Client: My target is an FeS cluster biogenesis domain-containing protein from Bacillaceae, and my binder is a 75-residue minibinder.

Target sequence: MKEEDNMKLTVTETALEKIQALQDETHRYLVLFYDTVGIGCKVNGIPTVRLAEEPRARDIEVESEALPALIDQQQEVFFAEEVKLDFSNNVFRLSSKEGYLNALIPQTHLTQTDFIENKTEASRGDSC

Starting binder sequence: PSKEELIEIYIKEMEEFAKKYGLEEQFYDYRDLFLEQIEYQGNPSKGMFAYQFRNSLEILKEMAEEKLAKEAANQ

This is the structural model for those sequences.
Amino acid sequence: MKEEDNMKLTVTETALEKIQALQDETHRYLVLFYDTVGIGCKVNGIPTVRLAEEPRARDIEVESEALPALIDQQQEVFFAEEVKLDFSNNVFRLSSKEGYLNALIPQTHLTQTDFIENKTEASRGDSC
Amino acid sequence: PSKEELIEIYIKEMEEFAKKYGLEEQFYDYRDLFLEQIEYQGNPSKGMFAYQFRNSLEILKEMAEEKLAKEAANQ
């Protein structure tokens, strides 16, 4: 049994080509993260990706041959030991062996510098 | 509304937008992707459905804008 502590990310050739077309020199990292803000639910989120200029304080390495990849250590539990990022039908898809983690990631989400925060917290945003 | 009713509402909104801008082929592709993801996610919340629908509609809107811009540039 091989002992590997880090997550593995496979980036398909089509996904890598699209990422390279979208990224600039300053956003060299691919970050996997669990987005709760876009859903508007504090306890439920969805795995997704974005590009980043630098690691965050809790980021750890994700094993990937295609490009530098990072994940927030506290969010690793929401992913799988092995994940795959593909690009098809004009969207990114993030999957595991068990199925899609997020099949409809718009490419513009990769070039946003941060996830979108829910600014209407005071409204009854607990319809999880 | 039930999850099934929300799905029908969201799909209808996507279809209406796509017809307006001539993107019916893209609508059918994204509808299938949306439904496939729902089947894999077990018991996703209504908020998850809304989020994924908004992502899909955002993609269609971007494609409509690019299509119109390309048509204008070809004039």
């Amino acid at each position: 049994m091989k002992e590997e502590d880090n997550m593995k990310l496979t980036v398909t050739e089509t996904a890598l080509e699209k990422i390279q077309a979208l990224q600039d020199e300053t956003h060299r990292y691919l970050v996997l993260f669990y987005d709760t803000v876009g859903i508007g639910c504090k306890v439920n989120g969805i795995p997704t990706v974005r590009l980043a200029e630098e690691p965050r304080a809790r980021d750890i390495e994700v094993e990937s041959e295609a490009l530098p990849a990072l994940i927030d250590q506290q969010q690793e539990v929401f992913f799988a030991e092995e994940v795959k990022l593909d690009f098809s039908n004009n969207v990114f898809r993030l999957s595991s062996k068990e199925g899609y983690l997020n099949a409809l990631i718009p490419q513009t989400h990769l070039t946003q510098t941060d996830f979108i925060e829910n600014k209407t917290e005071a409204s009854r945003g607990d319809s999880c | 509304p039930s999850k099934e009713e929300l799905i029908e509402i969201y799909i209808k909104e996507m279809e209406e937008f796509a017809k307006k801008y001539g993107l019916e082929e893209q609508f059918y592709d994204y509808r299938d992707l949306f439904l496939e993801q729902i089947e894999y996610q077990g018991n996703p919340s209504k908020g998850m459905f809304a989020y994924q629908f908004r992502n899909s509609l955002e993609i269609l809107k971007e494609m409509a804008e690019e299509k119109l811009a390309k048509e204008a540039a070809n004039q």

How does the starting design sit on the target?

Consultant: All the structures and binding changes here are computed predictions, not experimental observations. The binder uses its second and third helices. On helix 2, Tyr30 hydrogen-bonds to the backbone of target Asn89 and rests against target Val91. Binder Leu33 and Phe34 meet target Leu104, while binder Gln37 hydrogen-bonds to the backbone of target Ala103.

On helix 3, Met48, Tyr51 and Gln52 gather around target Ile46, and Tyr51 also hydrogen-bonds to target Asp35. Further along, binder Asn55 and Ile59 touch target Pro106, and binder Glu62 hydrogen-bonds to target Thr108. This design is our first reference, and any variant that beats the reference takes its place.

Client: Predict the outcome of L33I/Q37R on complex formation.

Consultant: It is predicted to leave complex formation about the same, so the reference stays. On helix 2, Ile33 keeps the contact with target Leu104 and trades target Arg93 for Ala103. Arg37 gives up glutamine's hydrogen bond and only grazes target Ile46. Binder Tyr40 also loses target Gly99, and binder Gln52 loses target Ile46. Either these losses cost little or the new contacts offset them.

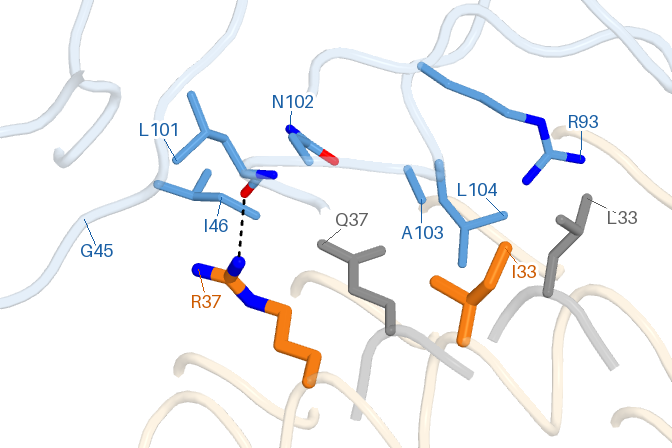
L33I/Q37R near target Ile46, Arg93, Ala103 and Leu104, with old side chains in gray, new ones in orange and target residues in blue. Each close-up shows one of several predicted models, with close polar atoms joined by dashes; the text follows the consensus of the predictions, so the two can differ.

Client: What would you expect if D29L/M63S were applied to the binder?

Consultant: Expect stronger binding, probably, and both replacements carry forward. Asp29 on helix 2 has no stable partner, whereas Leu29 lies against target Asn89. On helix 3, Met63 only brushes target Asn90, but Ser63 hydrogen-bonds to it. Binder Glu62 also gains contact with target Gln107. A small hydroxyl plausibly suits the asparagine's polar amide, though this pair alone cannot divide the credit.

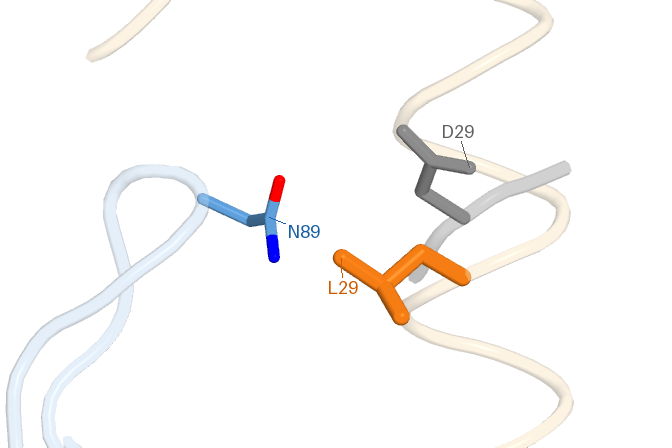
The D29L replacement beside target Asn89.

Client: Does E58Q improve complementarity at the interface?

Consultant: Yes, predicted binding improves, and this becomes the reference. On helix 3, both Glu58 and Gln58 lie against target Pro106 and Thr108. Elsewhere, binder Leu33, Glu36 and Tyr40 lose contact with target Arg93, Tyr100 and Glu98, respectively, so the contacts do not explain the gain. Perhaps a neutral amide is easier than a charged carboxylate to shield from water here.

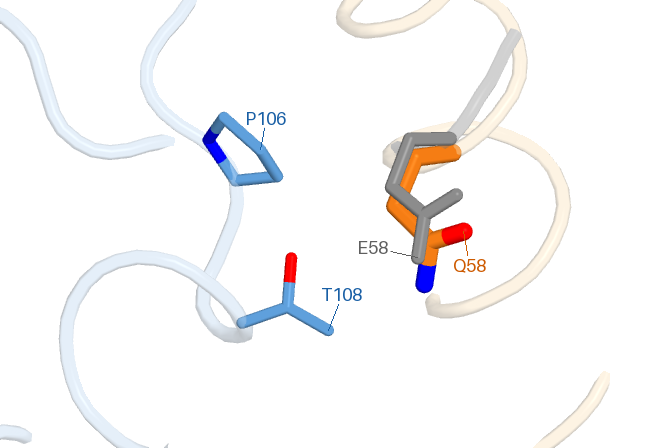
The E58Q replacement beside target Pro106 and Thr108.

Client: What is the prediction for complex formation with Q41S/R54F?

Consultant: It is predicted to be strongly disfavoured, so the reference stands. In the reference, Gln41 on helix 2 only skims target Leu101, and Arg54 on helix 3 lightly meets target Gly38. The variant cannot be placed reliably on the target, leaving no new contacts to interpret. Either replacement, or the two together, could be responsible.

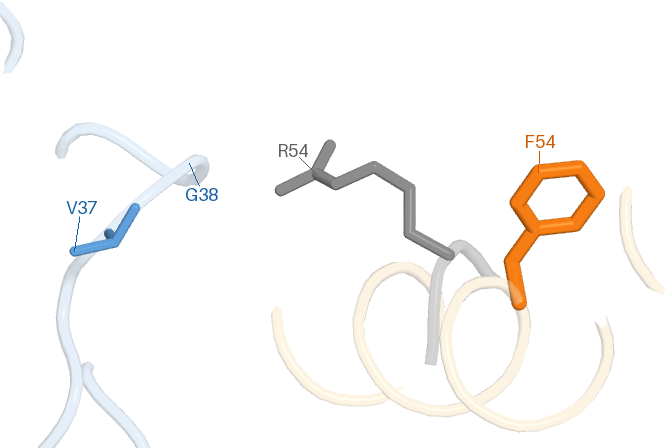
The R54F replacement with target Val37 and Gly38.

Client: What should I expect from Q37H/Y40D?

Consultant: Expect roughly unchanged binding, and neither replacement is kept. On helix 2, His37 still touches target Asn102 but lacks the hydrogen bonds that Gln37 makes to the backbone of target Leu101 and Ala103. Binder Tyr40 is only loosely in touch with target Tyr100 and Leu101, and Asp40 finds no lasting partner. This stretch of the helix seems to allow some variation.

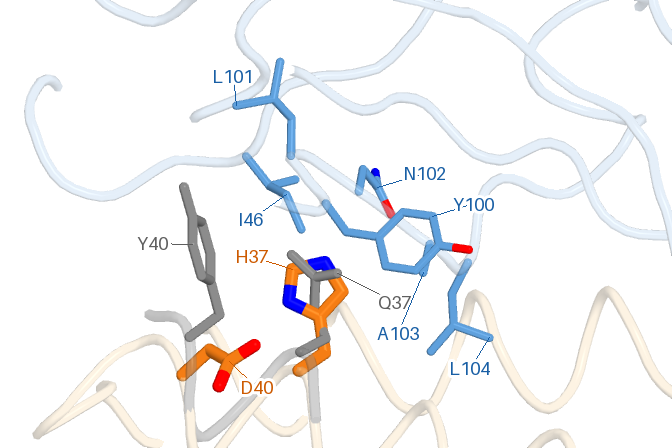
Q37H/Y40D alongside target Tyr100, Leu101, Asn102 and Ala103.

Client: Does L33A/F34I improve the fit to the target?

Consultant: No, predicted binding worsens, and the reference holds. Leu33 and Phe34 on helix 2 both lean on target Leu104. Ile34 still does, but Ala33 makes only glancing contact with target Arg93, Tyr100 and Ala103. Other helix 2 residues pick up contacts, while binder Gln58 loses target Pro106 and Thr108, and binder Ile59 loses target Ile105. Shrinking both hydrophobic side chains may change how the helices settle on the target.

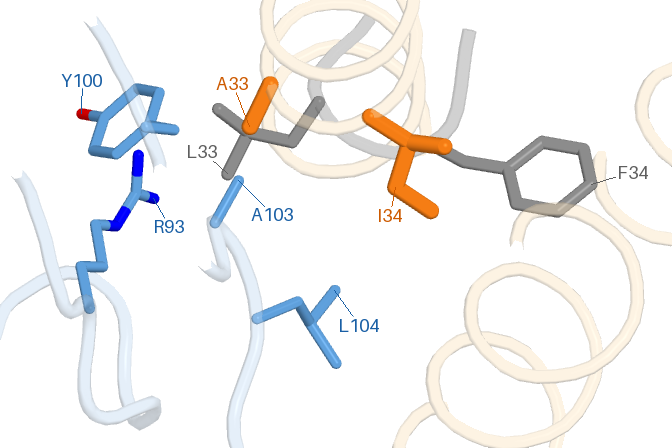
L33A/F34I with target Arg93, Tyr100, Ala103 and Leu104.

Client: Predict how N55S affects complex formation.

Consultant: It is predicted to leave complex formation essentially unaffected, so Asn55 stays. This helix 3 asparagine touches target Pro106 and hydrogen-bonds to target His109. Serine keeps the proline contact, drops the hydrogen bond and meets target Leu104. That suggests either small polar side chain can serve here.

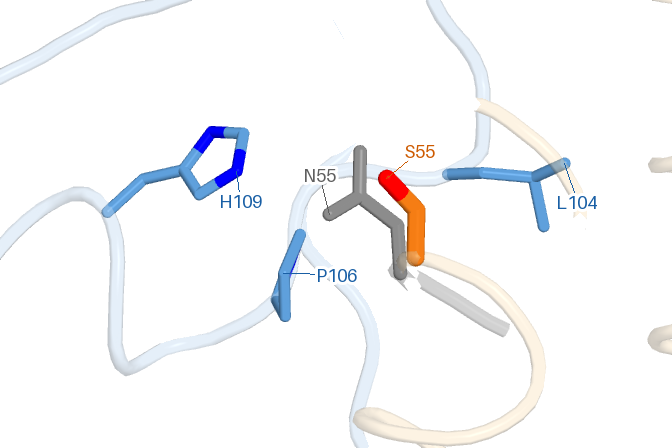
The N55S replacement among target Leu104, Pro106 and His109.

Client: What would you expect if Q52F were tested against the target?

Consultant: Expect stronger binding, probably, and Phe52 joins the reference. Gln52 on helix 3 contacts target Ile46, while phenylalanine spans target Ile46 and Leu104. Both are hydrophobic, so a broad nonpolar ring likely covers them better than a polar amide does.

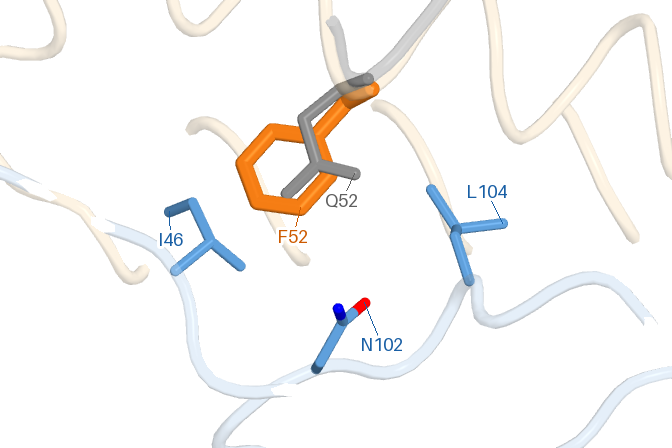
The Q52F replacement near target Ile46, Asn102 and Leu104.

Client: Does F52L/S63M improve complementarity?

Consultant: No, predicted binding worsens sharply, and neither is kept. On helix 3, Leu52 reaches target Leu104 but no longer target Ile46. Met63 lies against target Asn90 without serine's hydrogen bond. Binder Met48 gains target Gly45, while binder Ile59 loses target Ile105. Each replacement removes an interaction, so this variant cannot tell us which matters more.

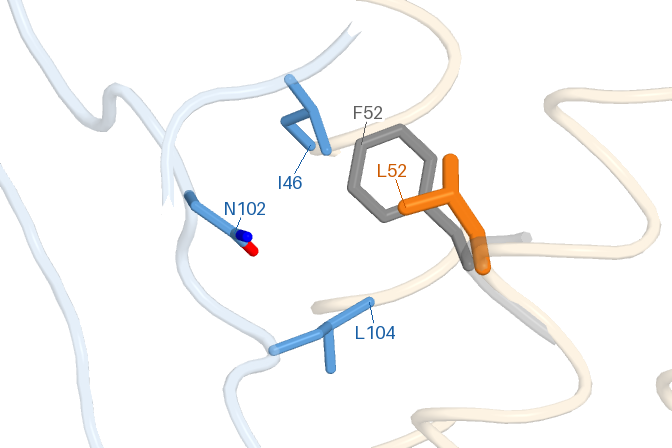
The F52L replacement near target Ile46, Asn102 and Leu104.

Client: What outcome do you predict for Y30S/E62H?

Consultant: Complex formation is predicted to be strongly disfavoured, leaving the reference in place. On helix 2, Ser30 loses tyrosine's hold on the target's Asn89 backbone and Val91. On helix 3, Glu62 touches target Pro106 and hydrogen-bonds to the backbone of target Gln107 and Thr108, which His62 scarcely reaches. New contacts, including a salt bridge from binder Glu36 to target Arg93, do not compensate. Serine is probably too short, and histidine may accept backbone hydrogen bonds less well than a carboxylate, but their effects are not separated.

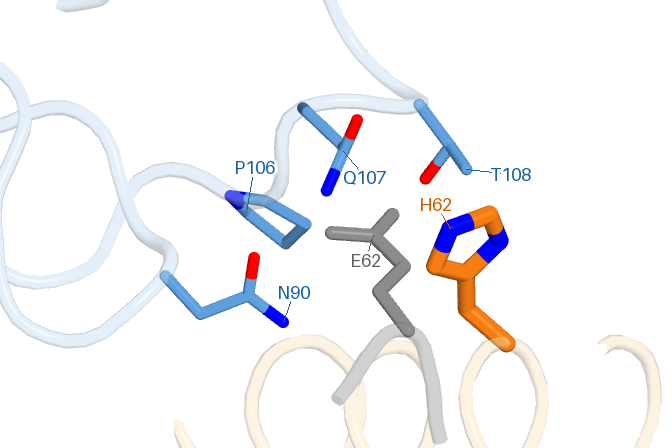
The E62H replacement with target Asn90, Pro106, Gln107 and Thr108.

Client: What would you expect from S63M alone?

Consultant: Expect much weaker binding, so Ser63 stays. The hydrogen bond to target Asn90 gives way to a faint touch. Although binder Glu62 gains contact with target Thr108, binder Phe34, Gln58 and Ile59 lose target Leu104, Thr108 and Ile105, respectively. This isolates position 63, where a short polar side chain seems to seat the helix better than a long nonpolar one. Methionine could therefore account for the F52L/S63M result too, leaving the effect of Leu52 unknown.

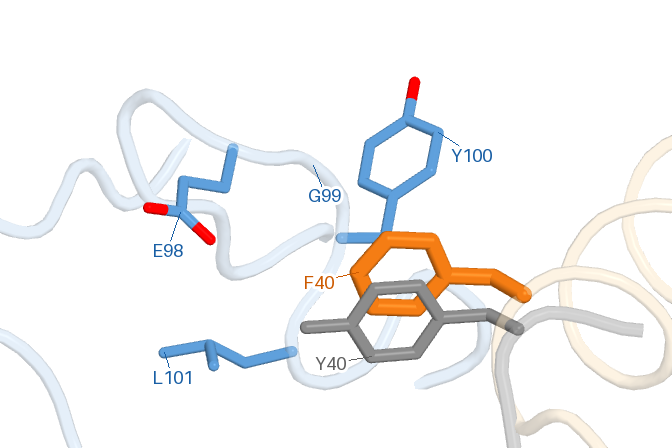
The Y40F replacement near target Glu98, Gly99, Tyr100 and Leu101.

Client: Does L29F/Y40F, which precedes S63M in the series and shares its reference, improve complementarity?

Consultant: No, predicted binding is about unchanged, and the reference stays. On helix 2, Phe29 meets target Asn89 just as leucine does. Phe40 keeps tyrosine's contact with target Tyr100 and adds target Glu98 and Gly99. Binder Glu36 gains target Tyr100, while binder Met48 loses target Ile39. Wider contact here brings no clear predicted benefit.

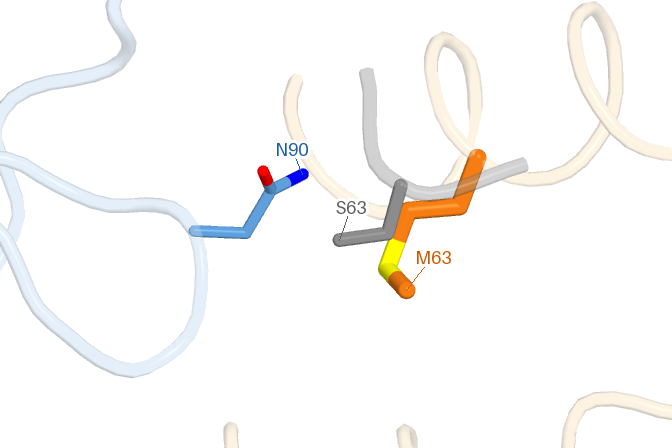
The S63M replacement beside target Asn90.

Client: Predict the effect of F34N on complex formation.

Consultant: It is predicted to be strongly disfavoured, so Phe34 remains on helix 2. Asn34 still touches target Leu104, and binder Tyr30 now does too, but binder Phe52 loses it. A small polar amide is probably a poor cover for this leucine. Keeping a contact does not mean keeping suitable chemistry.

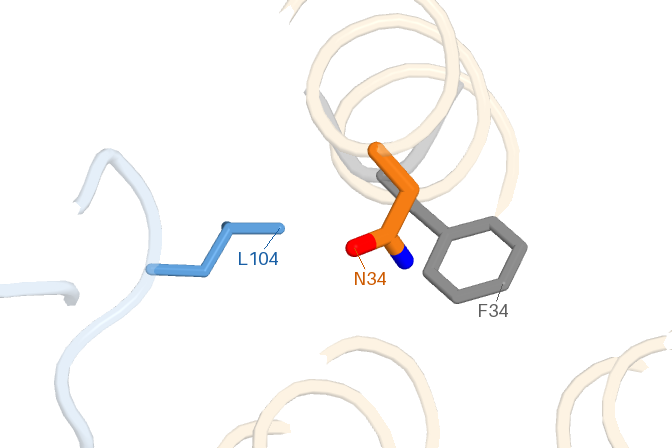
The F34N replacement beside target Leu104.

Client: What would you expect with Q37Y?

Consultant: Expect much weaker binding, and the reference is unchanged. Gln37 on helix 2 hydrogen-bonds to the backbone of target Leu101 and Ala103. Tyrosine keeps the bond to Leu101 and presses against target Leu101 and Asn102. The missing Ala103 bond is unlikely to be the whole reason, since the earlier arginine and histidine variants lack it at little predicted cost. The long, rigid aromatic side chain may be harder to accommodate.

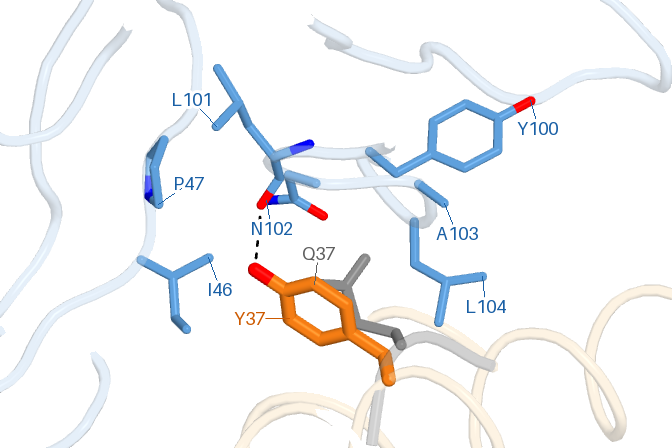
The Q37Y replacement near target Ile46, Leu101, Asn102 and Ala103.

Client: Does Y30R make the interface more complementary?

Consultant: No, predicted binding is far worse, so Tyr30 stays on helix 2. Arginine preserves the hydrogen bond to the backbone of target Asn89 but loses target Val91. Binder Leu33 and Phe34 also come away from target Leu104. The hydrogen bond alone appears insufficient, and the tyrosine ring may support the neighbouring hydrophobic contacts.

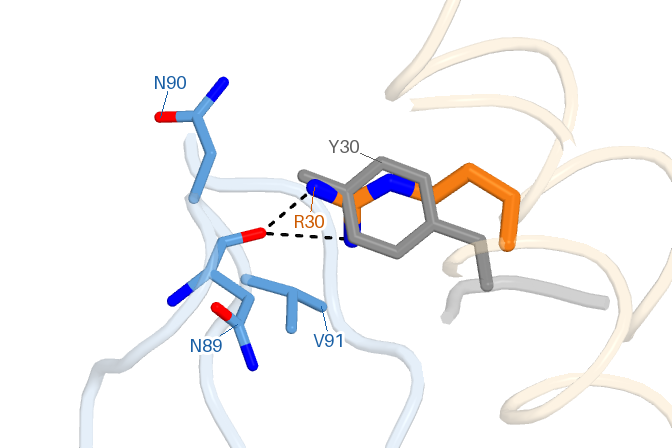
The Y30R replacement beside target Asn89, Asn90 and Val91.

Client: Predict the outcome of Y30E/Q37R.

Consultant: Complex formation is predicted to be strongly disfavoured, and neither helix 2 replacement is kept. Glu30 exchanges tyrosine's contacts for a salt bridge with target Arg93. Arg37 touches target Ile46 and keeps the backbone bond to target Leu101, but not to Ala103. Binder Phe34 and Phe52 lose target Leu104, and binder Ser63 loses its bond to target Asn90. The other variants make the loss of Tyr30 the likelier cause, though this pair does not isolate it.

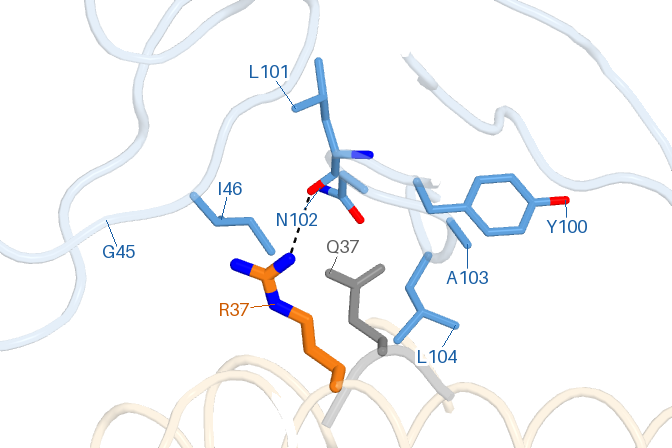
The Q37R replacement near target Ile46, Leu101, Asn102 and Ala103.

Client: Which design is best overall?

Consultant: The one carrying D29L/Q52F/E58Q/M63S. It is predicted to bind far better than the start, with a confidently modelled interface.

Final binder sequence: PSKEELIEIYIKEMEEFAKKYGLEEQFYLYRDLFLEQIEYQGNPSKGMFAYFFRNSLQILKESAEEKLAKEAANQ

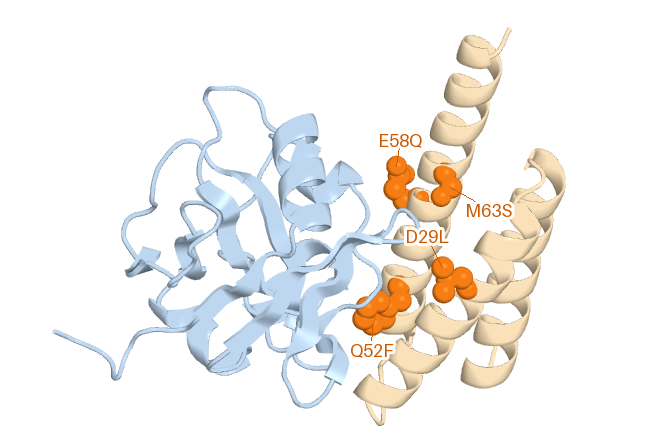
The whole final complex, with the target in pale blue, the binder in pale orange and the side chains that differ from the start as orange spheres.

Client: What does this target want from a binder?

Consultant: The predictions favour hydrophobic cover over target Ile46, Val91, Leu104 and Pro106. The binder supplies aromatic rings at Tyr30, Phe34 and Phe52, supported by Leu33. Binder Met48, Tyr51 and Ile59 also line this surface, though no variant tests them.

Around it, the predictions favour a small hydrogen-bonding serine at binder position 63, facing target Asn90, and neutral glutamine over glutamate at 58. Binder Glu62 bonds to the target backbone and looks worth keeping, as does Arg54, although each is replaced only as part of a pair. Binder positions 29, 40 and 55 appear more tolerant.

The predictions argue against giving up the binder's tyrosine at 30, shrinking 33 and 34 together, or placing asparagine at 34, tyrosine at 37 or methionine at 63.